Student: The target is a peptidase M23 domain-containing protein from Micrococcales: MRIPVRRLAAIAAAAALWAWPVAAPHPIARPYLAPAGPYGPGHRGIDIRAPAGAEVRAPADGVVHFAGVVVDRPVLSIDHGGGVLSSYEPVVTTLAEGDVVRRGQVIGTLAAGHCTAGTCLHFGVRVDGRYVSPLLFLGGQPRAVLLPP

The starting nanobody, numbered sequentially like the target, is: QVQLVESGGGLVQPGGSLRLSCAASGFTDSIDYLAWFRQAPGKEREGVSWLRVDDGSATYVDSVKDRFTISRHNANNTVYLQMNMLKPEDTAIYYCAALELGPGGGGYKKPYYWGQGTQVTVSS

Modelled complex:
């Protein structure tokens, strides 16, 4: 065995396996902000700028966990296994709960209504039911979170 | 375990005001919305107002818009419904609720956590 199992898990979690859910350029309009308390204010994901109607793509393989309107906006979520769940709003989709998706597959289109200026995708990631920064999973190079201080 | 406990219901005359409170405990940061529902006699439970926890944005059904205000107080873990200009048709049991997106299997469950309800009666 050339790489220990714990190091393989860390490399896999370094976001080399996740793609951005919208095409570049994908500037972040609003970063992740850990909530002040369990149901307090924060930002349980990142807001990524993209045009209305932009294709939204699965960042990794998974199974659709939820697809439907919550309150007044369309919401999609994907179970990636291992306690990892991603969420997308506002995203109009034809997918249904239980549908298998592959990394890079179009999962829906971005609707207006989340950001006050322009259109953005709210992209959230939960690990074992707790929201974390999606940047821990997104493709590209790992940063200070997974590397030495 | 999530627990929600409502208070503040009562009898009030038309045109009056009440403030409902909902004390919450046992939550994780998986909650996405806080909400109020109501059930009038002989009717199905219906949503009244929702508060998105991240940014505090509020949504209301048309029948209560401009009369009711949902809010929260983070230090107390409390959600409120300020009800103004109350009408007899607002008479109902009011329930506090919390929604998390996707804790259950099967994808068709809407995992609302519910309180016990508090009675609001609007009559002269």
């Amino acid at each position: 065995m050339r790489i220990p199992v714990r190091r393989l898990a860390a490399i896999a979690a370094a976001a080399a396996l996740w793609a951005w859910p919208v095409a570049a350029p994908h500037p972040i309009a609003r970063p992740y902000l850990a909530p002040a308390g369990p149901y307090g204010p924060g930002h349980r994901g990142i807001d990524i700028r993209a045009p209305a109607g932009a294709e939204v793509r699965a960042p990794a393989d998974g199974v659709v966990h939820f697809a439907g309107v919550v309150v007044d906006r369309p919401v999609l979520s994907i179970d990636h296994g291992g306690g990892v769940l991603s969420s997308y709003e506002p995203v109009v989709t034809t997918l249904a709960e239980g549908d298998v998706v592959r990394r890079g597959q179009v999962i829906g289109t971005l609707a207006a209504g989340h950001c006050t200026a322009g259109t953005c995708l709210h992209f959230g990631v939960r690990v074992d039911g707790r929201y974390v920064s999606p940047l821990l999973f997104l493709g590209g190079q790992p940063r200070a979170v997974l590397l030495p201080p | 375990q999530v627990q929600l406990v409502e208070s503040g219901g009562g009898l009030v005359q038309p045109g009056g005001s009440l403030r409902l409170s909902c004390a919450a405990s046992g939550f994780t940061d998986s909650i996405d919305y806080l909400a109020w529902f109501r059930q009038a006699p002989g009717k199905e439970r219906e949503g009244v107002s929702w508060l998105r926890v991240d940014d505090g944005s509020a949504t209301y059904v048309d029948s209560v818009k401009d009369r009711f205000t949902i809010s929260r107080h983070n230090a107390n873990n409390t959600v409120y419904l300020q009800m103004n200009m109350l009408k007899p048709e607002d008479t109902a049991i009011y329930y506090c609720a919390a929604l998390e997106l996707g804790p259950g299997g099967g994808g068709y469950k809407k995992p609302y956590y519910w309180g016990q309800g508090t009675q609001v009666t609007v009559s002269s």

All structures and binding effects here are computed, not measured.

The binder's I31 grazes target R44, while its L101 rests on target V70 and makes a backbone hydrogen bond to R126. If I31D and L101D were the only differences from this starting template, would binding remain the same?

Tutor: No, it is predicted to fall sharply, and the variant cannot be placed reliably. Partly burying new negative charges may be costly, though neither edit is isolated.

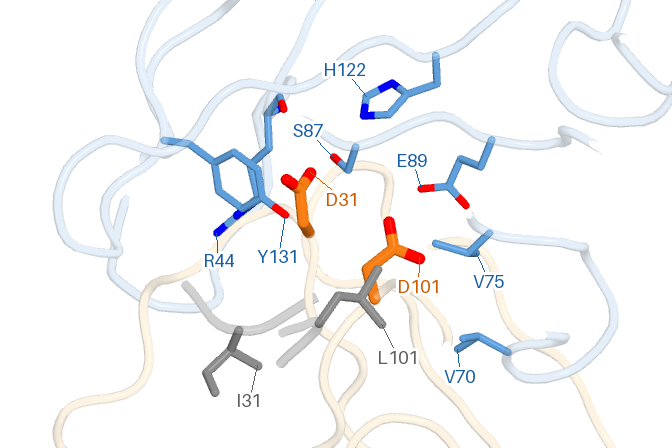
I31D and L101D are overlaid on the template's pose near target R44, V70 and E89, with old side chains gray, new ones orange and target residues blue. In every panel, a dashed line is a polar contact in that particular model; the text follows the consensus of the predictions, so the two can differ.

Student: Binder Y33 lies against target V70 and V71. Would a variant with Y33R and L101P bind less well than the template?

Tutor: Yes, less well in the prediction. Binder P101 keeps the backbone bond to target R126. Binder R33 pairs with target E89 but approaches R73, so repulsion and lost aromatic packing may outweigh the salt bridge.

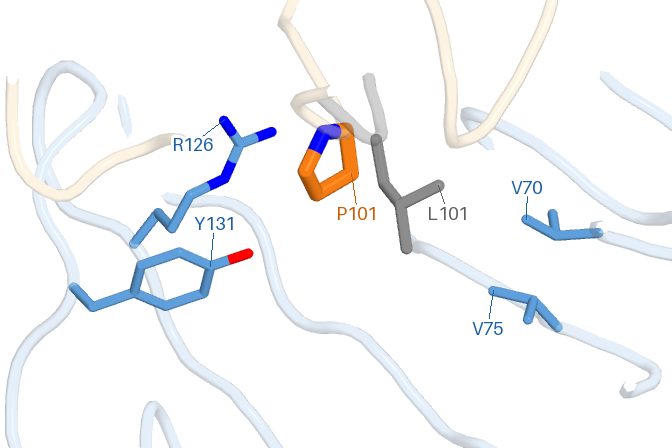
L101P is shown with target V70, V75 and R126.

Student: L101S replaces that same leucine, and G107Y a glycine with no lasting contact. Is this variant a stronger binder, a weaker binder or unchanged?

Tutor: Essentially unchanged, as modelled, so the template stays. The pose shifts, with binder S101 hydrogen-bonding to target Y131 and binder Y107 leaning on target R126. These contacts may offset losing the leucine.

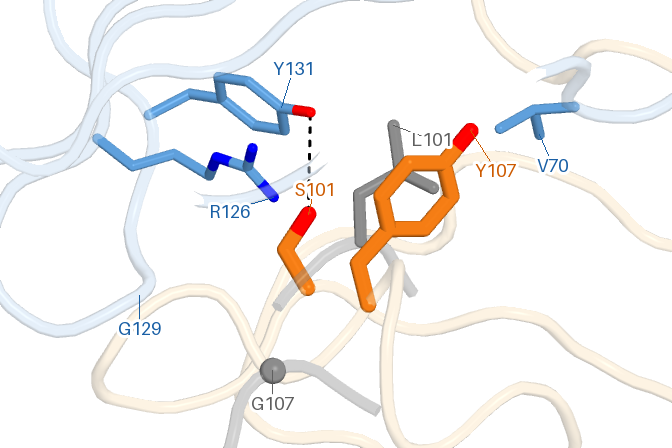
L101S and G107Y appear near target V70, R126 and Y131, with the template overlaid on the new pose.

Student: Binder G104's backbone hydrogen-bonds to target H65, and binder K110 has no steady partner. Can you tell me whether G104Y with K110I damages the interface?

Tutor: Binding is predicted to hold, without a gain to carry forward. Binder Y104 only brushes target G129, while binder I110 meets target F66, perhaps compensating for the lost bond.

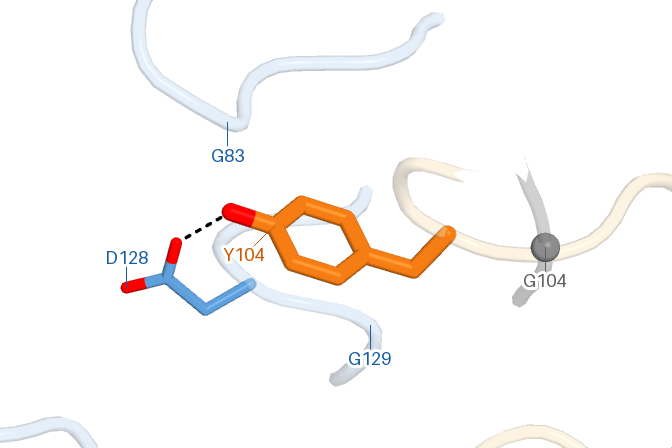
G104Y appears near target D128 and G129, with the template overlaid on the new pose.

Student: Binder R52 forms a salt bridge with target E89 but sits near the like-charged R73. With R52D, plus G104L at the glycine bonded to target H65, would binding remain the same?

Tutor: No, predicted binding decreases. Binder D52 pairs with target R73 instead, and binder L104 finds no stable contact. Relieving the repulsion apparently does not repay what is lost.

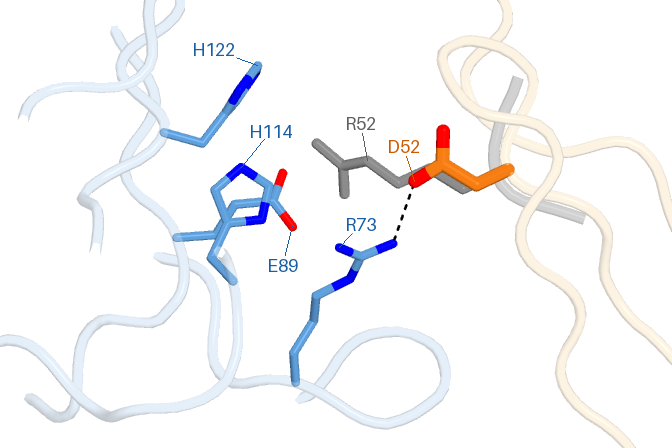
R52D is shown with target R73 and E89.

Student: Binder D29 touches target R130 and bonds through its backbone to R44. Binder S30 skims target R126, G129 and Y131. Would a variant with D29V and S30R bind less well?

Tutor: Yes, far less well by prediction, with no dependable pose to inspect. Removing an acid and adding a positive charge near several target arginines plausibly causes repulsion.

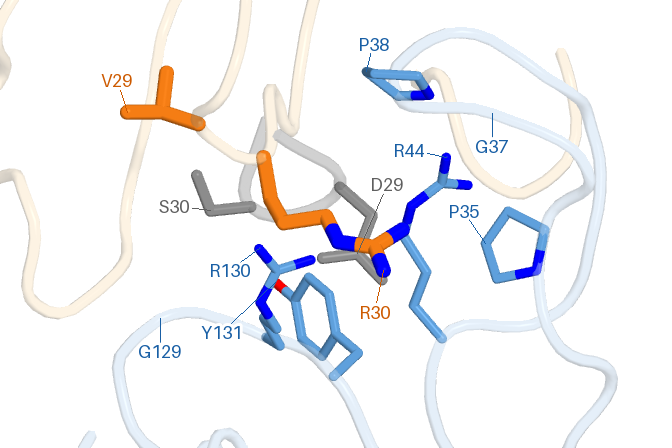
D29V and S30R are shown with target R44, R130 and Y131.

Student: Binder F27 and V53 both contact target Y39, and the valine also meets target R44. Is F27Y with V53L stronger, weaker or unchanged?

Tutor: Stronger in the prediction, and this variant becomes the template. Binder Y27 hydrogen-bonds to target R130. Binder L53 stays against target Y39, which gains backbone bonds from binder S25 and G26. The added hydrogen bonds may explain the gain, but neither edit can be credited alone.

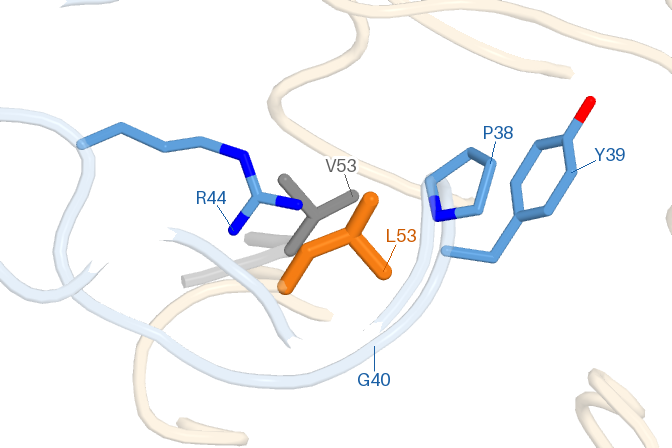
V53L is shown with target Y39 and R44.

Student: G26A changes a glycine now bonded to target Y39, and R52L removes the partner of target E89. Do they damage the interface?

Tutor: Yes, predicted binding suffers greatly. Binder A26 and L52 make only glancing contacts. The salt bridge disappears along with backbone bonds to target Y39 and R44, so either edit could be responsible.

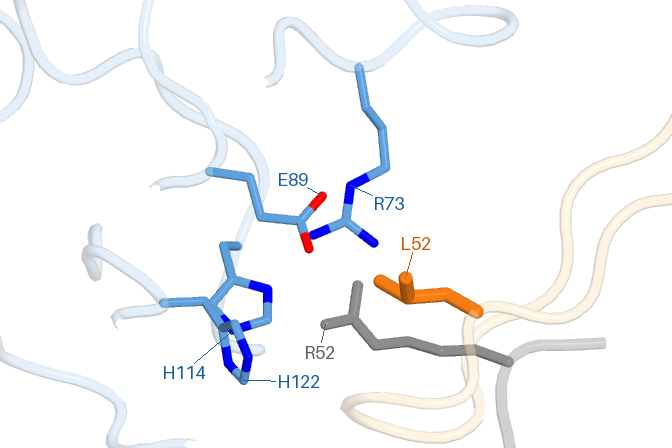
R52L is shown with target R73 and E89.

Student: Binder Y27 hydrogen-bonds to target R130, and binder S30 to the backbone of target G129. With only Y27F and S30K, would binding remain the same?

Tutor: No, it is expected to decrease. Binder F27 hardly reaches target P38 and Y39, and binder K30 simply rests against target G129. Losing both hydroxyls and their bonds is a likely cause.

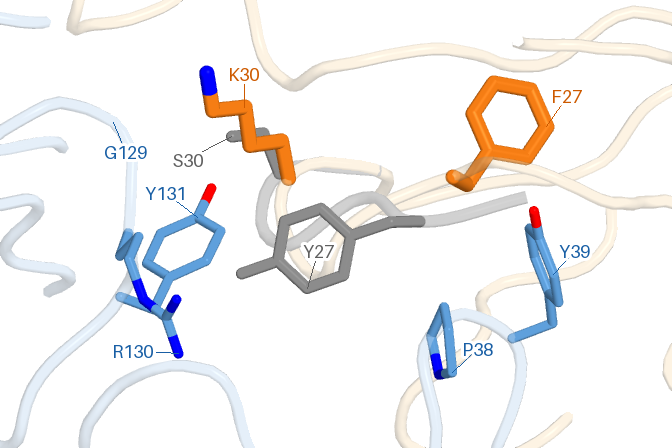
Y27F and S30K are shown with target Y39, G129 and R130.

Student: R52K alters the partner of target E89, and G102F a glycine whose backbone bonds to target H65. Would this variant bind less well?

Tutor: No, about as well in the prediction, and the template stays. Binder K52 loses the salt bridge, while binder F102 spreads over target H65, F66, V75 and their neighbors. The loss and gain may cancel.

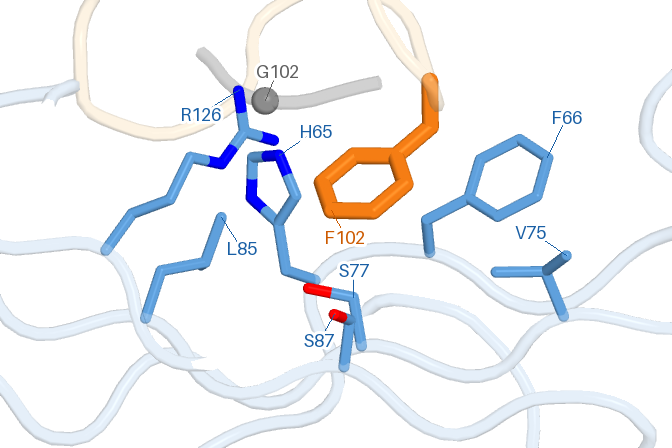
G102F appears near target H65, F66 and V75, with the template overlaid on the new pose.

Student: Binder Y33 now rests on target V71. Where does Y33Q with R52K belong: stronger, weaker or unchanged?

Tutor: Weaker, as computed. Binder K52 keeps the bridge to target E89 here, but binder Q33 scarcely meets target V70 and V71, and binder D32 lets go of target Y131. Glutamine probably covers the valines less well than a ring does.

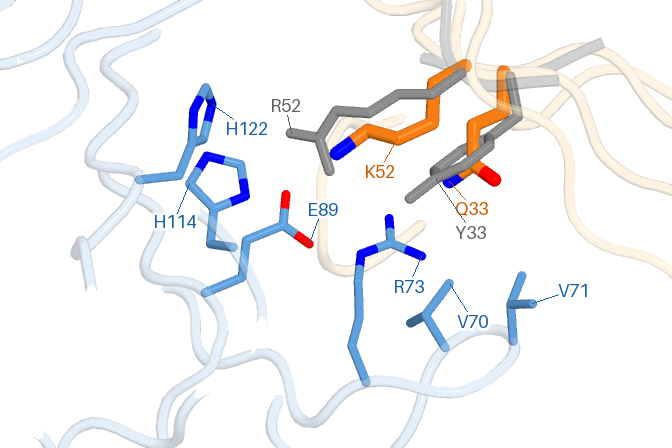
Y33Q and R52K are shown with target V70, V71, R73 and E89.

Student: Binder D32 forms a salt bridge with target R126 and both touches and hydrogen-bonds to Y131. Binder K109 has no regular contact. Does D32Y with K109Y damage the interface?

Tutor: No, binding is predicted to benefit, and both edits enter the template. Binder Y32 fits against target R44, E89 and Y131, hydrogen-bonding to E89 and H122. Binder Y109 has no steady partner, which suggests, without proving, that the ring and hydroxyl at 32 drive the gain.

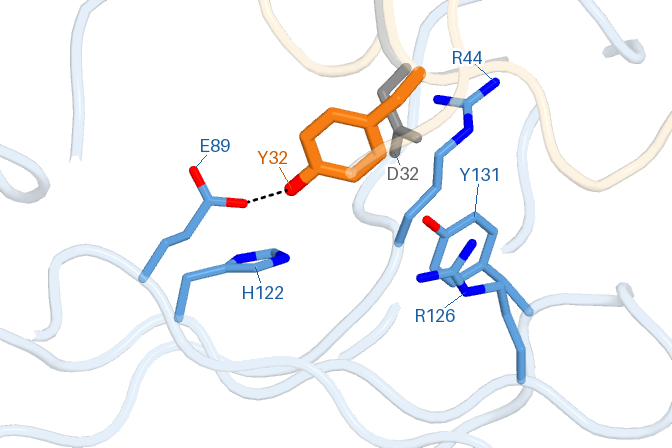
D32Y is shown with target R44, E89, H122 and Y131.

Student: Binder D29 now forms a salt bridge with target R130, while binder P111 has no lasting contact. With D29F and P111Y, would binding remain the same?

Tutor: No, predicted binding increases, making this the template. Binder F29 lies on target G129, binder Y111 has no steady contact, and binder Y27 loses its bond to target R130. Elsewhere, binder I31 gains target Y39 and binder Y109 gains target H65. The benefit may be indirect, since the edited residues' contacts do not explain it.

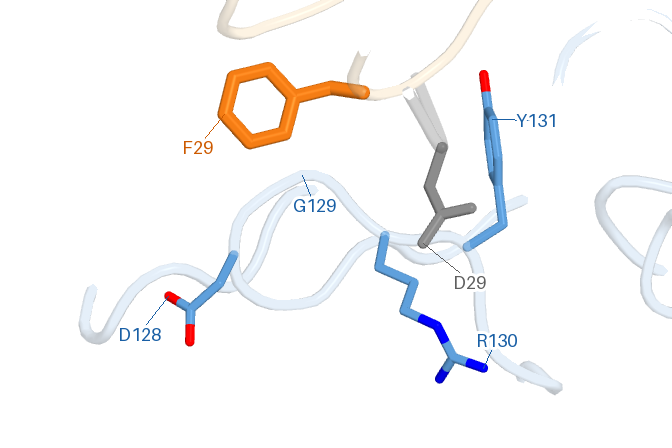
D29F is shown with target G129 and R130.

Student: Binder Y109 now covers target H65, F66, V75 and S77 and hydrogen-bonds to R126. Would a variant with Y109V, plus F29Y beside target G129, bind less well?

Tutor: Yes, less well, as modelled. Binder Y29 still meets target G129, but binder V109 keeps only target F66, and binder K110 loses its hold on target F66, V69 and V70. Valine seems too small to span this patch.

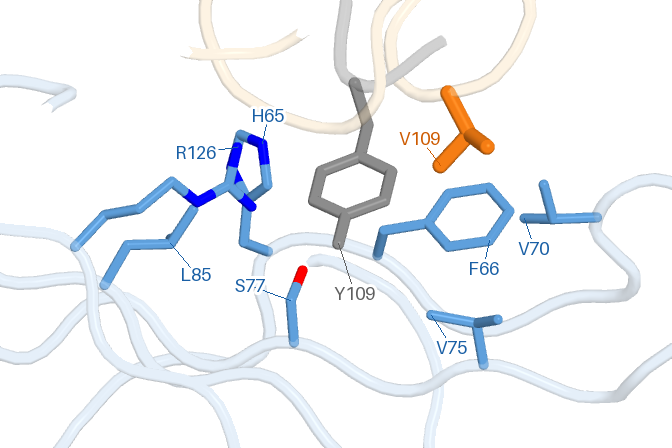
Y109V is shown with target H65, F66, V75 and R126.

Student: Binder Y33 contacts target V71, and binder G102 now just skims target L85 and R126. Is Y33G with G102P stronger, weaker or unchanged?

Tutor: Much weaker in the prediction. Binder P102 makes a backbone bond to target H65, but binder G33 has no stable contact, and the pose shifts, breaking backbone bonds from binder S25 and I31. Removing the ring, stiffening the neighboring loop, or both may unseat the binder.

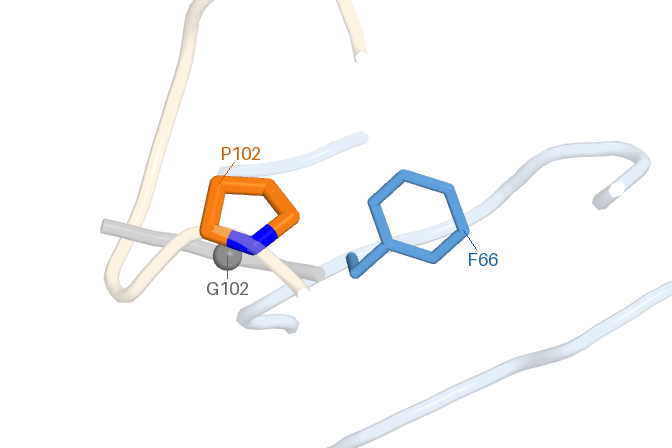
G102P appears with target F66, with the template overlaid on the new pose.

Student: L101W replaces the leucine on target V70, and Y109L the ring over target H65 and F66. Do they damage the interface?

Tutor: Yes, computed binding suffers badly. Binder W101 reaches target V75, E89 and R126 and hydrogen-bonds to S87, yet binder L109 disengages and binder Y32 loses target Y131. Losing the tyrosine probably hurts, and the bulky tryptophan may also crowd its neighbors.

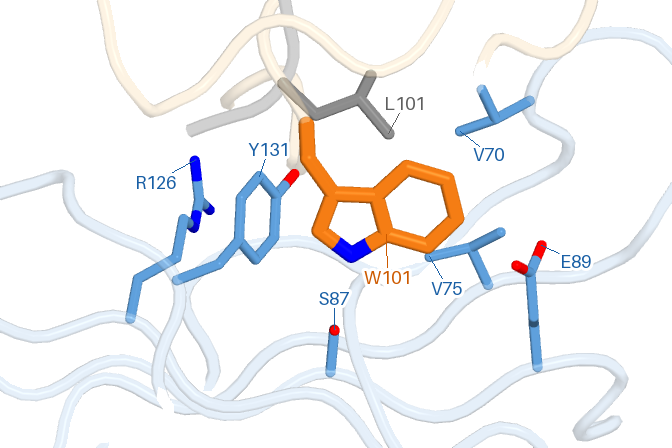
L101W is shown with target V75, S87, E89 and R126.

Student: Binder Y32 sits against target R44 and Y131 and bonds to E89 and H122, while binder G102 makes only faint contact. With Y32L and G102E, would binding remain the same?

Tutor: No, it is predicted to decrease. Binder L32 retains only target Y131, and binder E102 merely grazes target H65 and R126. Leucine cannot supply tyrosine's hydrogen bonds, and the new acid seems to offer little in return.

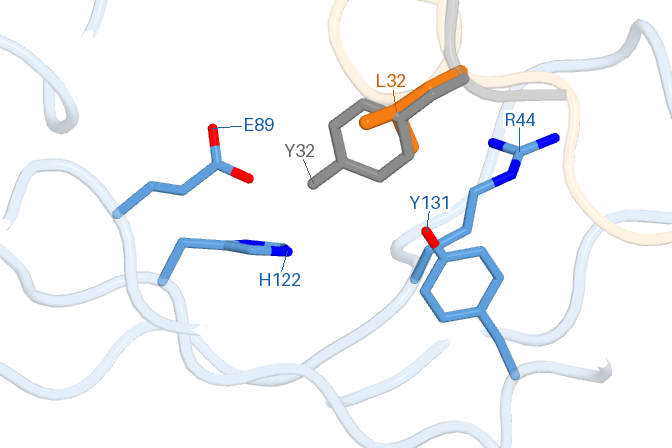
Y32L is shown with target R44, E89, H122 and Y131.

Student: Which design comes out best overall?

Tutor: The template carrying F27Y, D29F, D32Y, V53L, K109Y and P111Y. Its interface is modelled with confidence, and it is predicted to bind far better than the start: QVQLVESGGGLVQPGGSLRLSCAASGYTFSIYYLAWFRQAPGKEREGVSWLRLDDGSATYVDSVKDRFTISRHNANNTVYLQMNMLKPEDTAIYYCAALELGPGGGGYYKYYYWGQGTQVTVSS

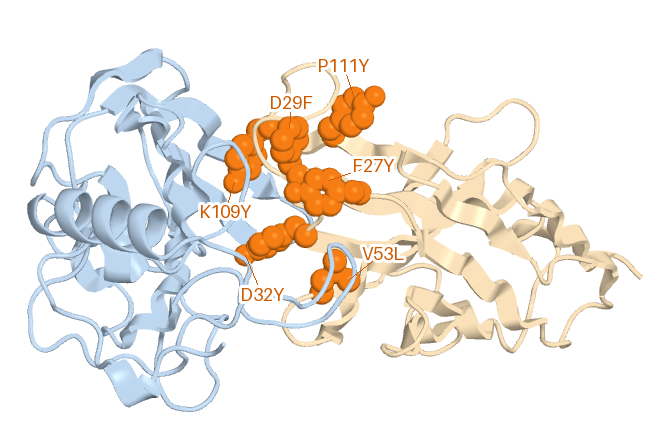
The final complex shows the target in pale blue and the binder in pale orange, with side chains that differ from the start as orange spheres.

Student: What does this target want from a binder?

Tutor: Edits come in pairs, so preferences at single positions are inferences. The predictions favor aromatic binder residues: tyrosine at 32 to reach target E89 and H122, at 33 to cover target V71, and at 109 to span the patch around target H65 and F66. They also favor a positive residue at binder 52, near target E89.

Around target Y39, they favor backbone bonds from binder S25 and G26 and nonpolar side chains at binder 31 and 53. Binder D54 pairs with target R44, though no variant tests it.

Changes to avoid include positive charge at binder 30, acids at 31 and 101 together, aspartate or leucine at 52, and nonaromatic replacements for the tyrosines at 32, 33 and 109.